The target is a DUF2384 domain-containing protein from Chromatiales.

Target sequence: MTLAVATNNASKDKAMVLAKALFNAGRGLGLSQTLIGRIVGKNRSTITRSGVDPESQNGQLALLLVRCYRSLYALMDGNEEQMKHWMHTPNRHTGGIPAEQMLSVAGLVHVYDYLEAIRGKV

Starting nanobody binder, numbered sequentially: EVQLQESGGGLVQAGGSLRLSCAASGSISSINLLGWYRQAPGKQREVVAVINNGGITSYVDSVKGRFTISRDNAKNTVYLQMNSLKPEDTAVYYCNVRDLSRDFRDEWGKGTLVTVSS

Computed backbone of the complex, before any changes:
Amino acid sequence: MTLAVATNNASKDKAMVLAKALFNAGRGLGLSQTLIGRIVGKNRSTITRSGVDPESQNGQLALLLVRCYRSLYALMDGNEEQMKHWMHTPNRHTGGIPAEQMLSVAGLVHVYDYLEAIRGKV
Amino acid sequence: EVQLQESGGGLVQAGGSLRLSCAASGSISSINLLGWYRQAPGKQREVVAVINNGGITSYVDSVKGRFTISRDNAKNTVYLQMNSLKPEDTAVYYCNVRDLSRDFRDEWGKGTLVTVSS
Repeated sequence: MTLAVATNNASKDKAMVLAKALFNAGRGLGLSQTLIGRIVGKNRSTITRSGVDPESQNGQLALLLVRCYRSLYALMDGNEEQMKHWMHTPNRHTGGIPAEQMLSVAGLVHVYDYLEAIRGKV
Repeated sequence: EVQLQESGGGLVQAGGSLRLSCAASGSISSINLLGWYRQAPGKQREVVAVINNGGITSYVDSVKGRFTISRDNAKNTVYLQMNSLKPEDTAVYYCNVRDLSRDFRDEWGKGTLVTVSS
């Protein structure tokens, strides 16, 4: 057995962990797995089978989405009904409906930046 | 570690064009998002356009079809071509490097002012 084989298993484990976190975040935000796939640019079935490599562009978009979930979770004190409502309600501060804005990379970045600005300023 | 310097801002009439440049010094990770942001008077700084290392671009709706982000890896430079400028595009424009591998750490330029007169 070589270090390459052990490294590949560790990389696969990280990719599957991110996929699990991504789908959990999507559930909490009220996003279907199909919509999550559109946001990160990777087919839902491929995510399930192979995960999402955290060092790939798709994985970095997944990390952005997971961070949006964590920020909103903190802001809403874990209230999933409020979180899903926020995601699907027009928001004049973000300039649209957050769930729709996230369908582009610039929109996902925009929503993330907004949530971080209102959550983490101490 | 990364220093950013914008240039190309100025005063232009509505309907005109400007090209912004951002020279980066230092190391940029292959998974960084590079981007242009703007801050209008009395508003929060907001993303305008982003580009990844592979050249994939994304834009906010208000600039789609008018603005084009690009990069020159040999010169370590990011550009924003702004066409069909409107008075509402008036802002200080900032170049950004976001390191997606290191806790989404941002590096910002100093900004360059773009004023669009009606």

Nothing here was measured; all structures and binding effects are computed predictions.

## Mutant 1

Problem: Is Ser58Tyr + Arg98Met + Ser101Leu predicted to bind more strongly than the starting design?

Solution: No, predicted binding weakens sharply, and no reliable pose emerges. In the starting binder, CDR2 Ser58 hydrogen-bonds to the backbone of target Val105 and Ala106, CDR3 Arg98 forms a salt bridge with target Asp113, and Ser101 grazes target Gln60. Tyrosine may crowd the backbone site, and methionine cannot pair with a charge.

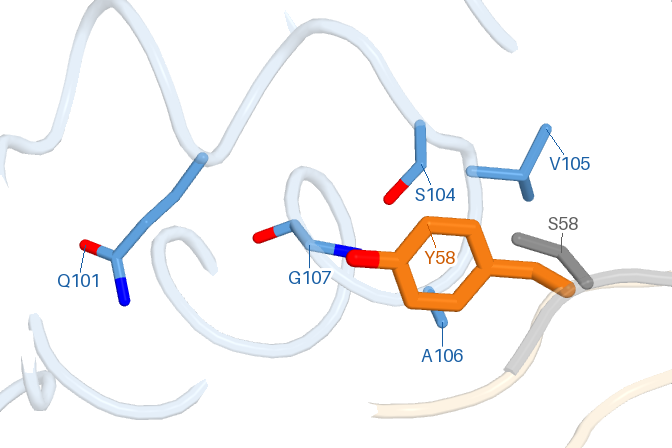
Ser58Tyr overlaid on the earlier pose, with the old side chain gray, the new one orange and target residues, including Val105 and Ala106, blue. Each close-up shows one of several predicted models, with close polar atoms joined by dashes; some don't hold up in repeat predictions, and the text doesn't count them.

## Mutant 2

Problem: Summarise the predicted binding consequence of Arg98Pro + Ser101Ala.

Solution: Greatly reduced binding is predicted, with no dependable pose. Binder Ser101 contributes little contact, so the likelier cause is proline, which removes the charge facing target Asp113 and constrains the CDR3 backbone.

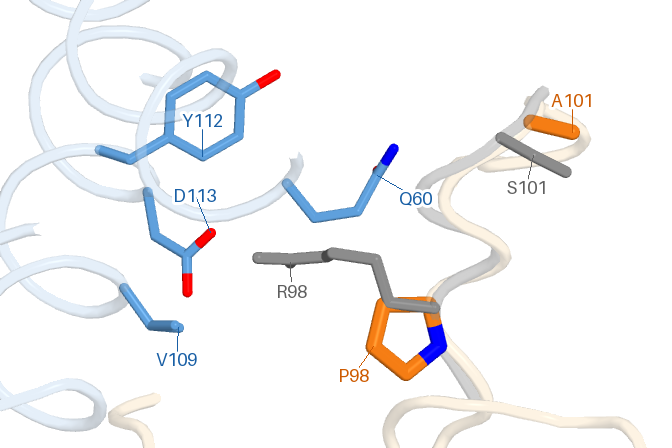
Arg98Pro + Ser101Ala overlaid on the earlier pose, near target Gln60, Tyr112 and Asp113.

## Mutant 3

Problem: With Asn32Ser + Ser58Asp, is the binder expected to become less sticky?

Solution: No, it is modelled as about equally sticky, so the starting design remains the running best. Binder Asp58, still a short polar residue, keeps serine's packing and backbone hydrogen bonds with target Val105 and Ala106. In CDR1, Ser32 only brushes target Gln60.

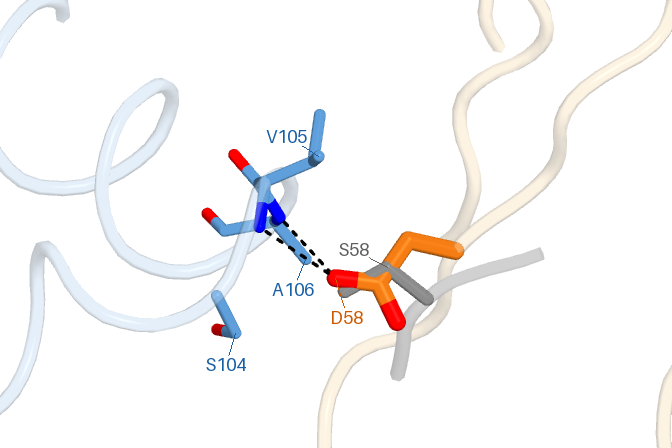
Ser58Asp beside target Ser104, Val105 and Ala106.

## Mutant 4

Problem: Which direction does predicted binding move with Gly54Phe + Tyr59Pro?

Solution: Upward, and this becomes the running best. Binder Gly54 had no stable contact, whereas the phenylalanine ring lies against target Ser56 and Gln57, where a loop meets a helix. Binder Asn53 also gains a hydrogen bond to target Gln60. Binder position 59 stays peripheral, so the added CDR2 packing is the likelier explanation.

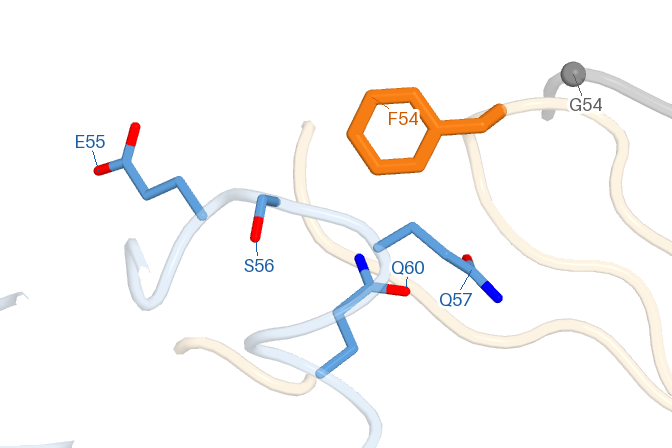
Gly54Phe beside target Glu55, Ser56, Gln57 and Gln60.

## Mutant 5

Problem: Does Ile56Leu + Pro59Tyr + Arg98Lys give stronger predicted binding than the running best?

Solution: Yes, stronger binding is predicted, and these mutations carry forward, restoring the binder's original Tyr59. Like their predecessors, binder Leu56 rests on target Gln57, and Lys98 packs against target Tyr112 and pairs with Asp113. These unchanged contacts do not explain the gain. Binder Asp106 now lies near the like charge of target Asp113.

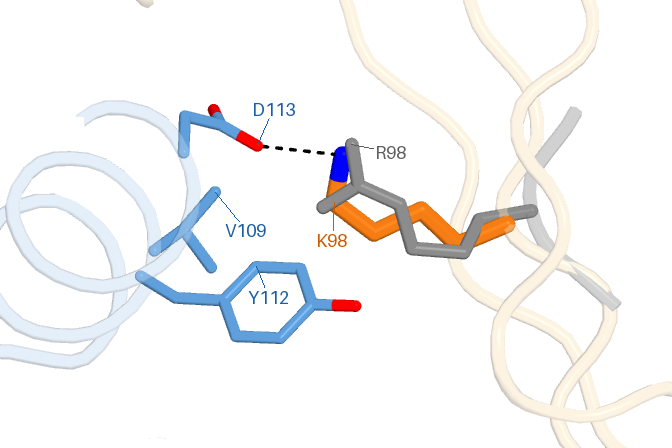
Arg98Lys beside target Val109, Tyr112 and Asp113.

## Mutant 6

Problem: What is the predicted effect of Leu33Tyr + Leu100Arg on binding?

Solution: Predicted binding is greatly reduced. In CDR1, Tyr33 presses on target Gln60 and Leu64, which leucine only skimmed. In CDR3, Arg100 trades leucine's packing on target Gln60 for contact with Leu63 and a salt bridge to Glu55. The pose shifts, and binder Asn52 loses its hydrogen bond to target Gln60, suggesting that the larger residues displace the binder.

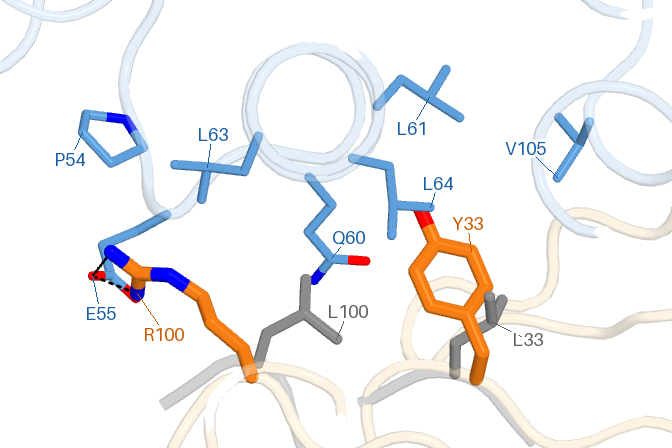
Leu33Tyr + Leu100Arg among target Glu55, Gln60, Leu63 and Leu64.

## Mutant 7

Problem: Does Asn32Thr + Ser58Gln + Tyr59Met make the modelled binder less sticky?

Solution: Yes, it is predicted to be far less sticky. Binder Gln58 still touches target Val105 but loses the hydrogen bond to the Ala106 backbone, perhaps because it is too long. Binder Thr32 lacks the backbone hydrogen bond that Asn32 makes to target Gln60 in the running best, and Met59 has no lasting contact.

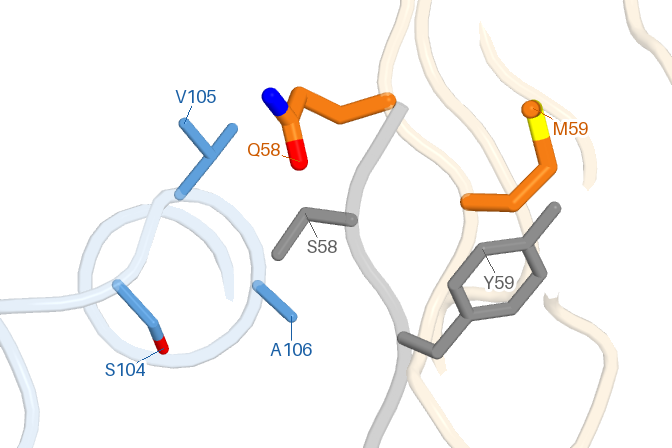
Ser58Gln + Tyr59Met beside target Ser104, Val105 and Ala106.

## Mutant 8

Problem: Which way does computed binding move with Leu33Met + Asn52Arg?

Solution: Steeply downward, with no trustworthy pose. In the running best, binder Asn52 hydrogen-bonds to target Gln57 and Gln60, while Leu33 has only glancing contacts. A long, charged arginine probably fits poorly where the compact amide sat, though methionine may contribute.

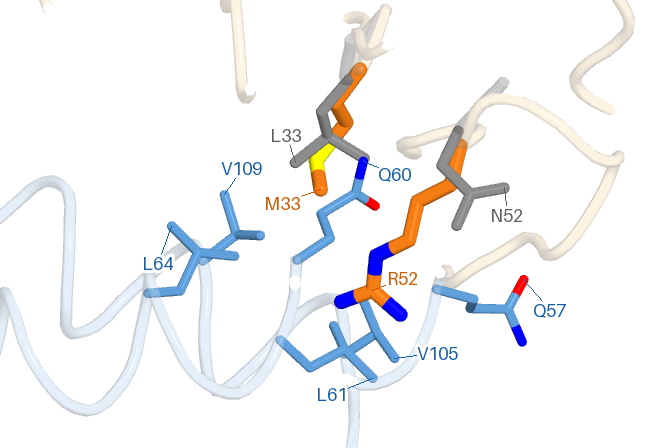
Leu33Met + Asn52Arg overlaid on the earlier pose, near target Gln57, Gln60 and Leu64.

## Mutant 9

Problem: Is Ile31Gly + Asp106Ser predicted to bind more strongly than the running best?

Solution: Yes, predicted binding strengthens, making this the running best. Neutral Ser106 in the binder's CDR3 removes a negative charge near target Asp113, plausibly easing repulsion. In CDR1, Gly31 gives up isoleucine's packing on target Glu55, while binder Leu33, Val47 and Phe54 gain packing on target Val109, Ala106 and Gln60, respectively. Either mutation could be responsible.

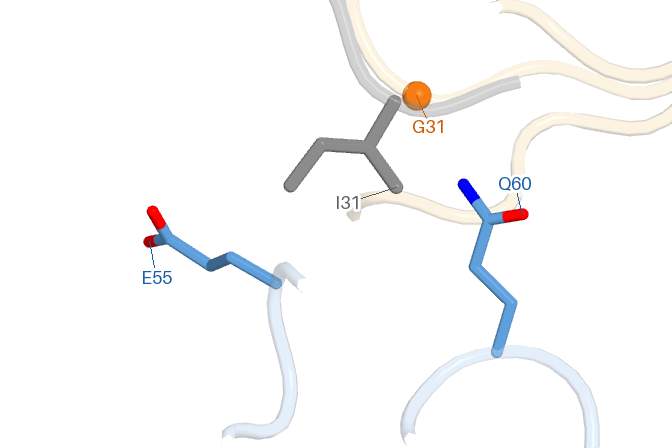
Ile31Gly beside target Glu55 and Gln60.

## Mutant 10

Problem: Summarise the predicted binding consequence of Asn52Thr + Asn53Ser.

Solution: Reduced binding is predicted. Binder Thr52 keeps the hydrogen bond to target Gln57, but neither it nor Ser53 bonds to Gln60 as the asparagines did. The shorter hydroxyl side chains seem unable to replace the amides.

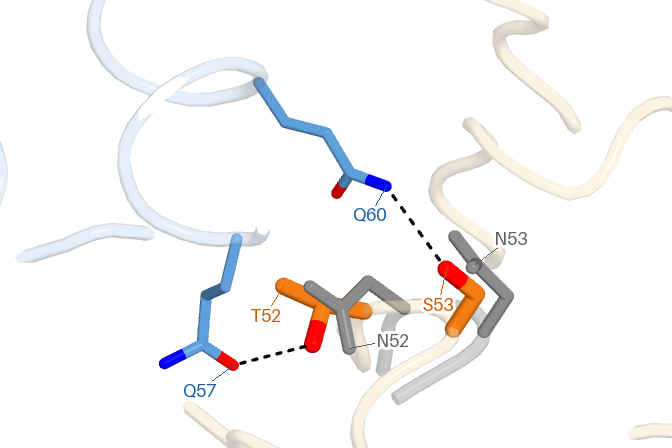
Asn52Thr + Asn53Ser beside target Gln57 and Gln60.

## Mutant 11

Problem: With Phe54Ser + Ser58Tyr, is the binder expected to become less sticky?

Solution: Yes, much less sticky in the model, which finds no reliable pose. Binder Ser54 lacks the ring that covered target Ser56, Gln57 and Gln60, while Tyr58 again brings bulk to the close approach to target Val105 and Ala106.

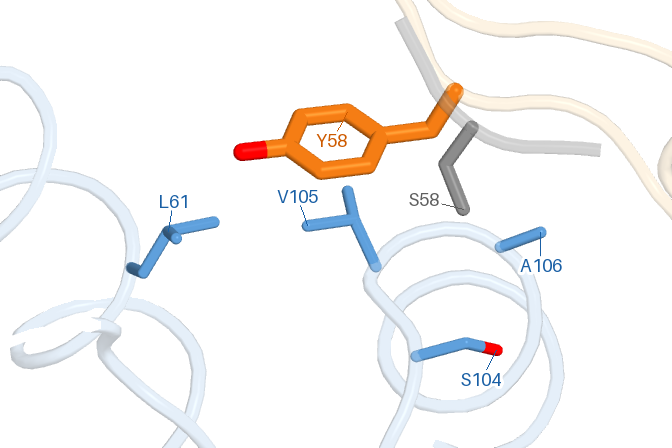
Ser58Tyr near target Ser104, Val105 and Ala106.

## Mutant 12

Problem: Which direction does predicted binding move with Ser58Asn + Arg102Val?

Solution: Sharply downward. Binder Asn58 keeps the hydrogen bond to the backbone of target Ala106 but loses that to Val105. In CDR3, Val102 loses the backbone hydrogen bond to target Arg67. Valine has the same backbone groups as arginine, so the loop may have moved.

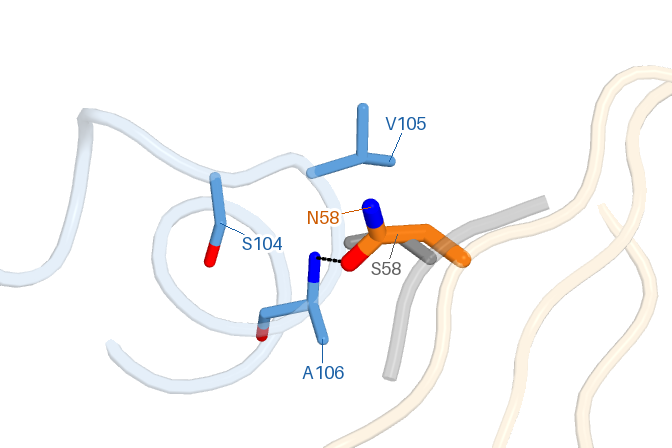
Ser58Asn beside target Ser104, Val105 and Ala106.

## Mutant 13

Problem: Does Val50Met + Asn52Tyr + Asn53Tyr give stronger predicted binding than the running best?

Solution: No, predicted binding is far weaker, with no convincing pose. Binder Val50 lay lightly against target Val105 and Val109, and the asparagines supplied hydrogen bonds to target Gln57 and Gln60. Enlarging all three probably overfills the space beneath CDR2.

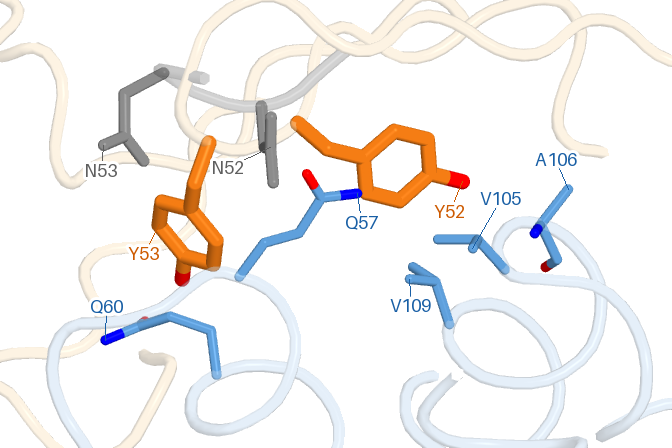
Asn52Tyr + Asn53Tyr near target Gln57, Gln60 and Val105.

## Mutant 14

Problem: What is the predicted effect of Val50Phe + Phe54Asn + Ser58Tyr on binding?

Solution: Predicted binding is greatly reduced, and the pose is unresolved. The binder loses its ring over target Ser56 and Gln57 and gains rings facing the helix bearing target Val105. Crowding is plausible, since every Tyr58 mutant has failed to settle, though always alongside other mutations.

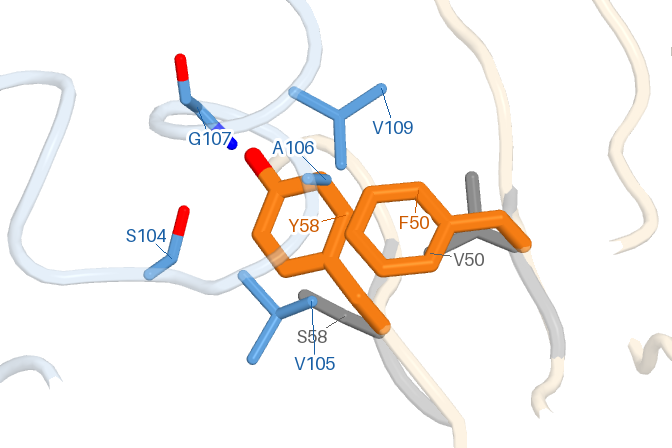
Val50Phe + Ser58Tyr overlaid on the earlier pose, near target Val105, Ala106 and Val109.

## Mutant 15

Problem: Does Phe54Gln + Tyr59Met make the modelled binder less sticky?

Solution: Yes, it is predicted to be far less sticky. Binder Gln54 gains a hydrogen bond to target Gln57 but gives up packing on Ser56 and Gln60, and binder Asn53 loses its bond to target Gln60. Met59 remains marginal, which suggests that a polar contact cannot replace the ring's broad coverage.

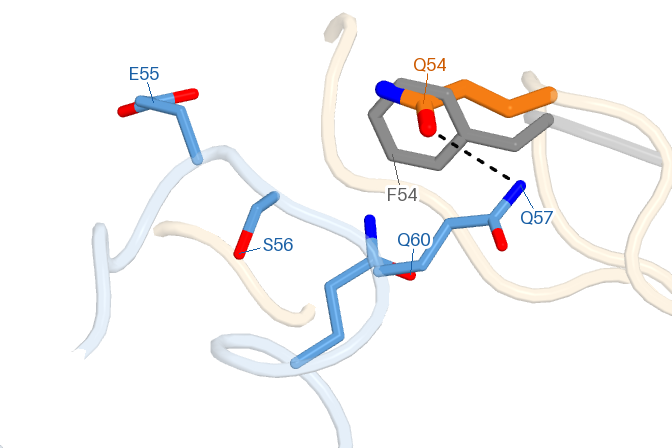
Phe54Gln beside target Ser56, Gln57 and Gln60.

## Mutant 16

Problem: Which way does computed binding move with Asn53Arg + Ser58Asp?

Solution: Far downward. Binder Arg53 leaves target Gln60 for a salt bridge with Glu55, and binder Asn52 loses its hydrogen bonds to target Gln57 and Gln60. Binder Asp58 keeps serine's contacts and was tolerated in mutant 3, so arginine is the likelier cause.

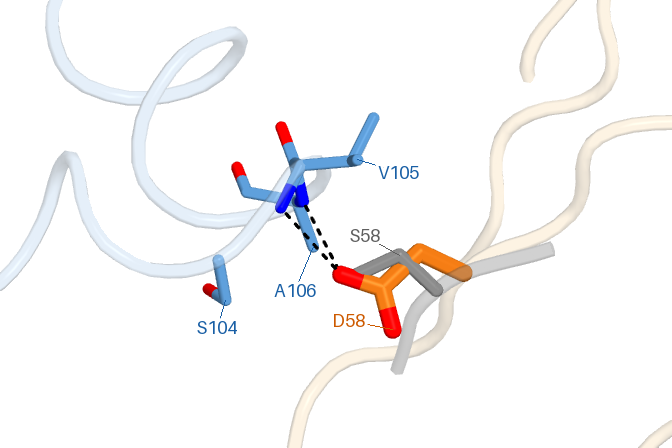
Ser58Asp next to target Ser104, Val105 and Ala106.

## Mutant 17

Problem: Is Asn32Asp + Asn53Asp predicted to bind more strongly than the running best?

Solution: No, predicted binding weakens. Binder Asp32 skims target Gln60 as asparagine did, but Asp53 loses its hold on that residue, and binder Asn52 no longer bonds to target Gln57. Aspartate keeps asparagine's shape but lacks its side-chain hydrogen-bond donor, which may matter here.

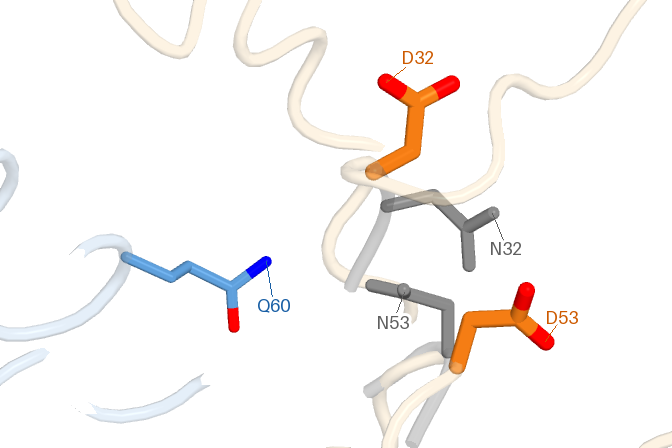
Asn32Asp + Asn53Asp beside target Gln60.

## Mutant 18

Problem: Summarise the predicted binding consequence of Leu33Ala + Leu56Tyr + Leu100Phe.

Solution: Greatly reduced binding is predicted, with no credible pose. Binder Leu33 packed against target Val109, Leu56 against target Gln57 and Val105, and Leu100 against target Gln60. Alanine may leave a gap, and the rings may be too bulky.

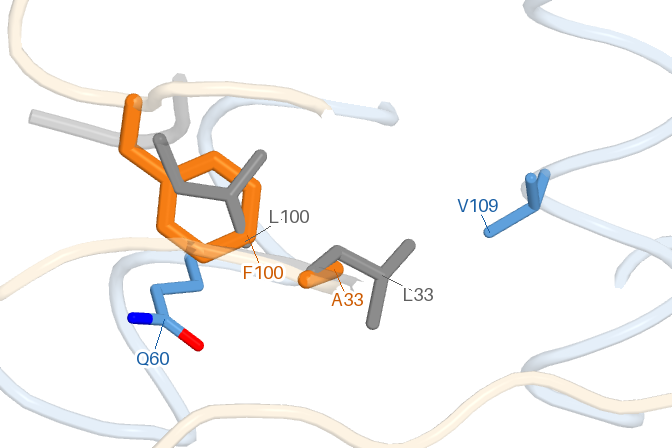
Leu33Ala + Leu100Phe overlaid on the earlier pose, near target Gln60 and Val109.

## Mutant 19

Problem: With Leu33Phe + Asn52Ser + Asn53His, is the binder expected to become less sticky?

Solution: Yes, it is modelled as less sticky. Binder Phe33 exchanges target Val109 for Gln60, Leu61 and Leu64, but Ser52 bonds only to target Gln57, and His53 makes no stable contact. The new packing apparently cannot offset the lost hydrogen bonds to target Gln60.

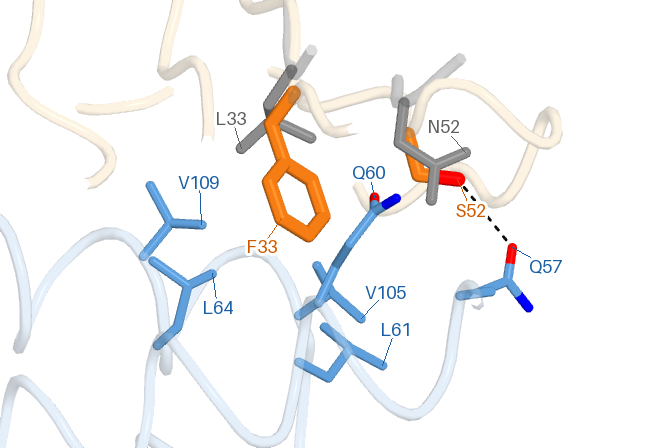
Leu33Phe + Asn52Ser among target Gln57, Gln60, Leu61, Leu64 and Val109.

## What the predictions favor

The overall best is mutant 9, predicted to bind far better than the starting design. It carries Ile31Gly + Gly54Phe + Ile56Leu + Arg98Lys + Asp106Ser.

Final sequence: EVQLQESGGGLVQAGGSLRLSCAASGSISSGNLLGWYRQAPGKQREVVAVINNFGLTSYVDSVKGRFTISRDNAKNTVYLQMNSLKPEDTAVYYCNVKDLSRDFRSEWGKGTLVTVSS

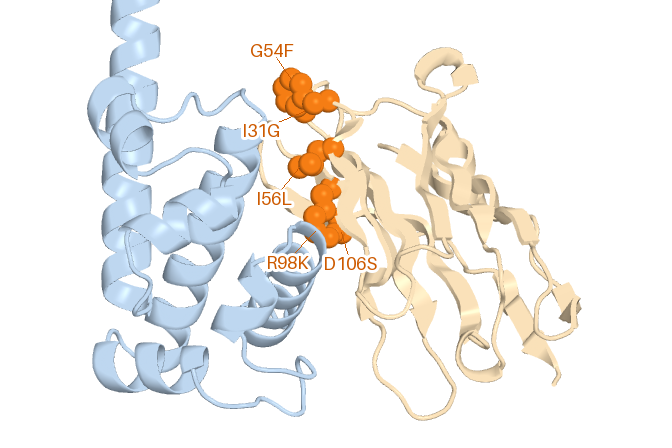
The final complex, with the target pale blue, the binder pale orange and side chains that differ from the start shown as orange spheres.

Around target Gln57 and Gln60, the predictions favor compact amides at binder positions 52 and 53, an aromatic ring at 54 and leucines at 56 and 100. Against the backbone of target Val105 and Ala106, they favor a small polar residue at binder position 58, with serine the safest choice. Binder Leu33 suits the nonpolar target Val109.

Near target Asp113, they favor a positive charge at binder position 98 and a neutral residue at 106. The binder's framework Tyr37 hydrogen-bonds to that aspartate, its Val47 rests on target Ala106 and His110, and its CDR3 Phe104 lies against target Leu63, Leu64 and Arg67; none of these was varied. The backbone of binder Arg102 and Asp103 also holds target Arg67.

The predictions argue against bulk at binder positions 50, 52 and 58, against losing the ring at 54 or the charge at 98, and against reaching for target Glu55 at the expense of hydrogen bonds to Gln60. Because the mutations came in groups, each single-position preference remains an inference.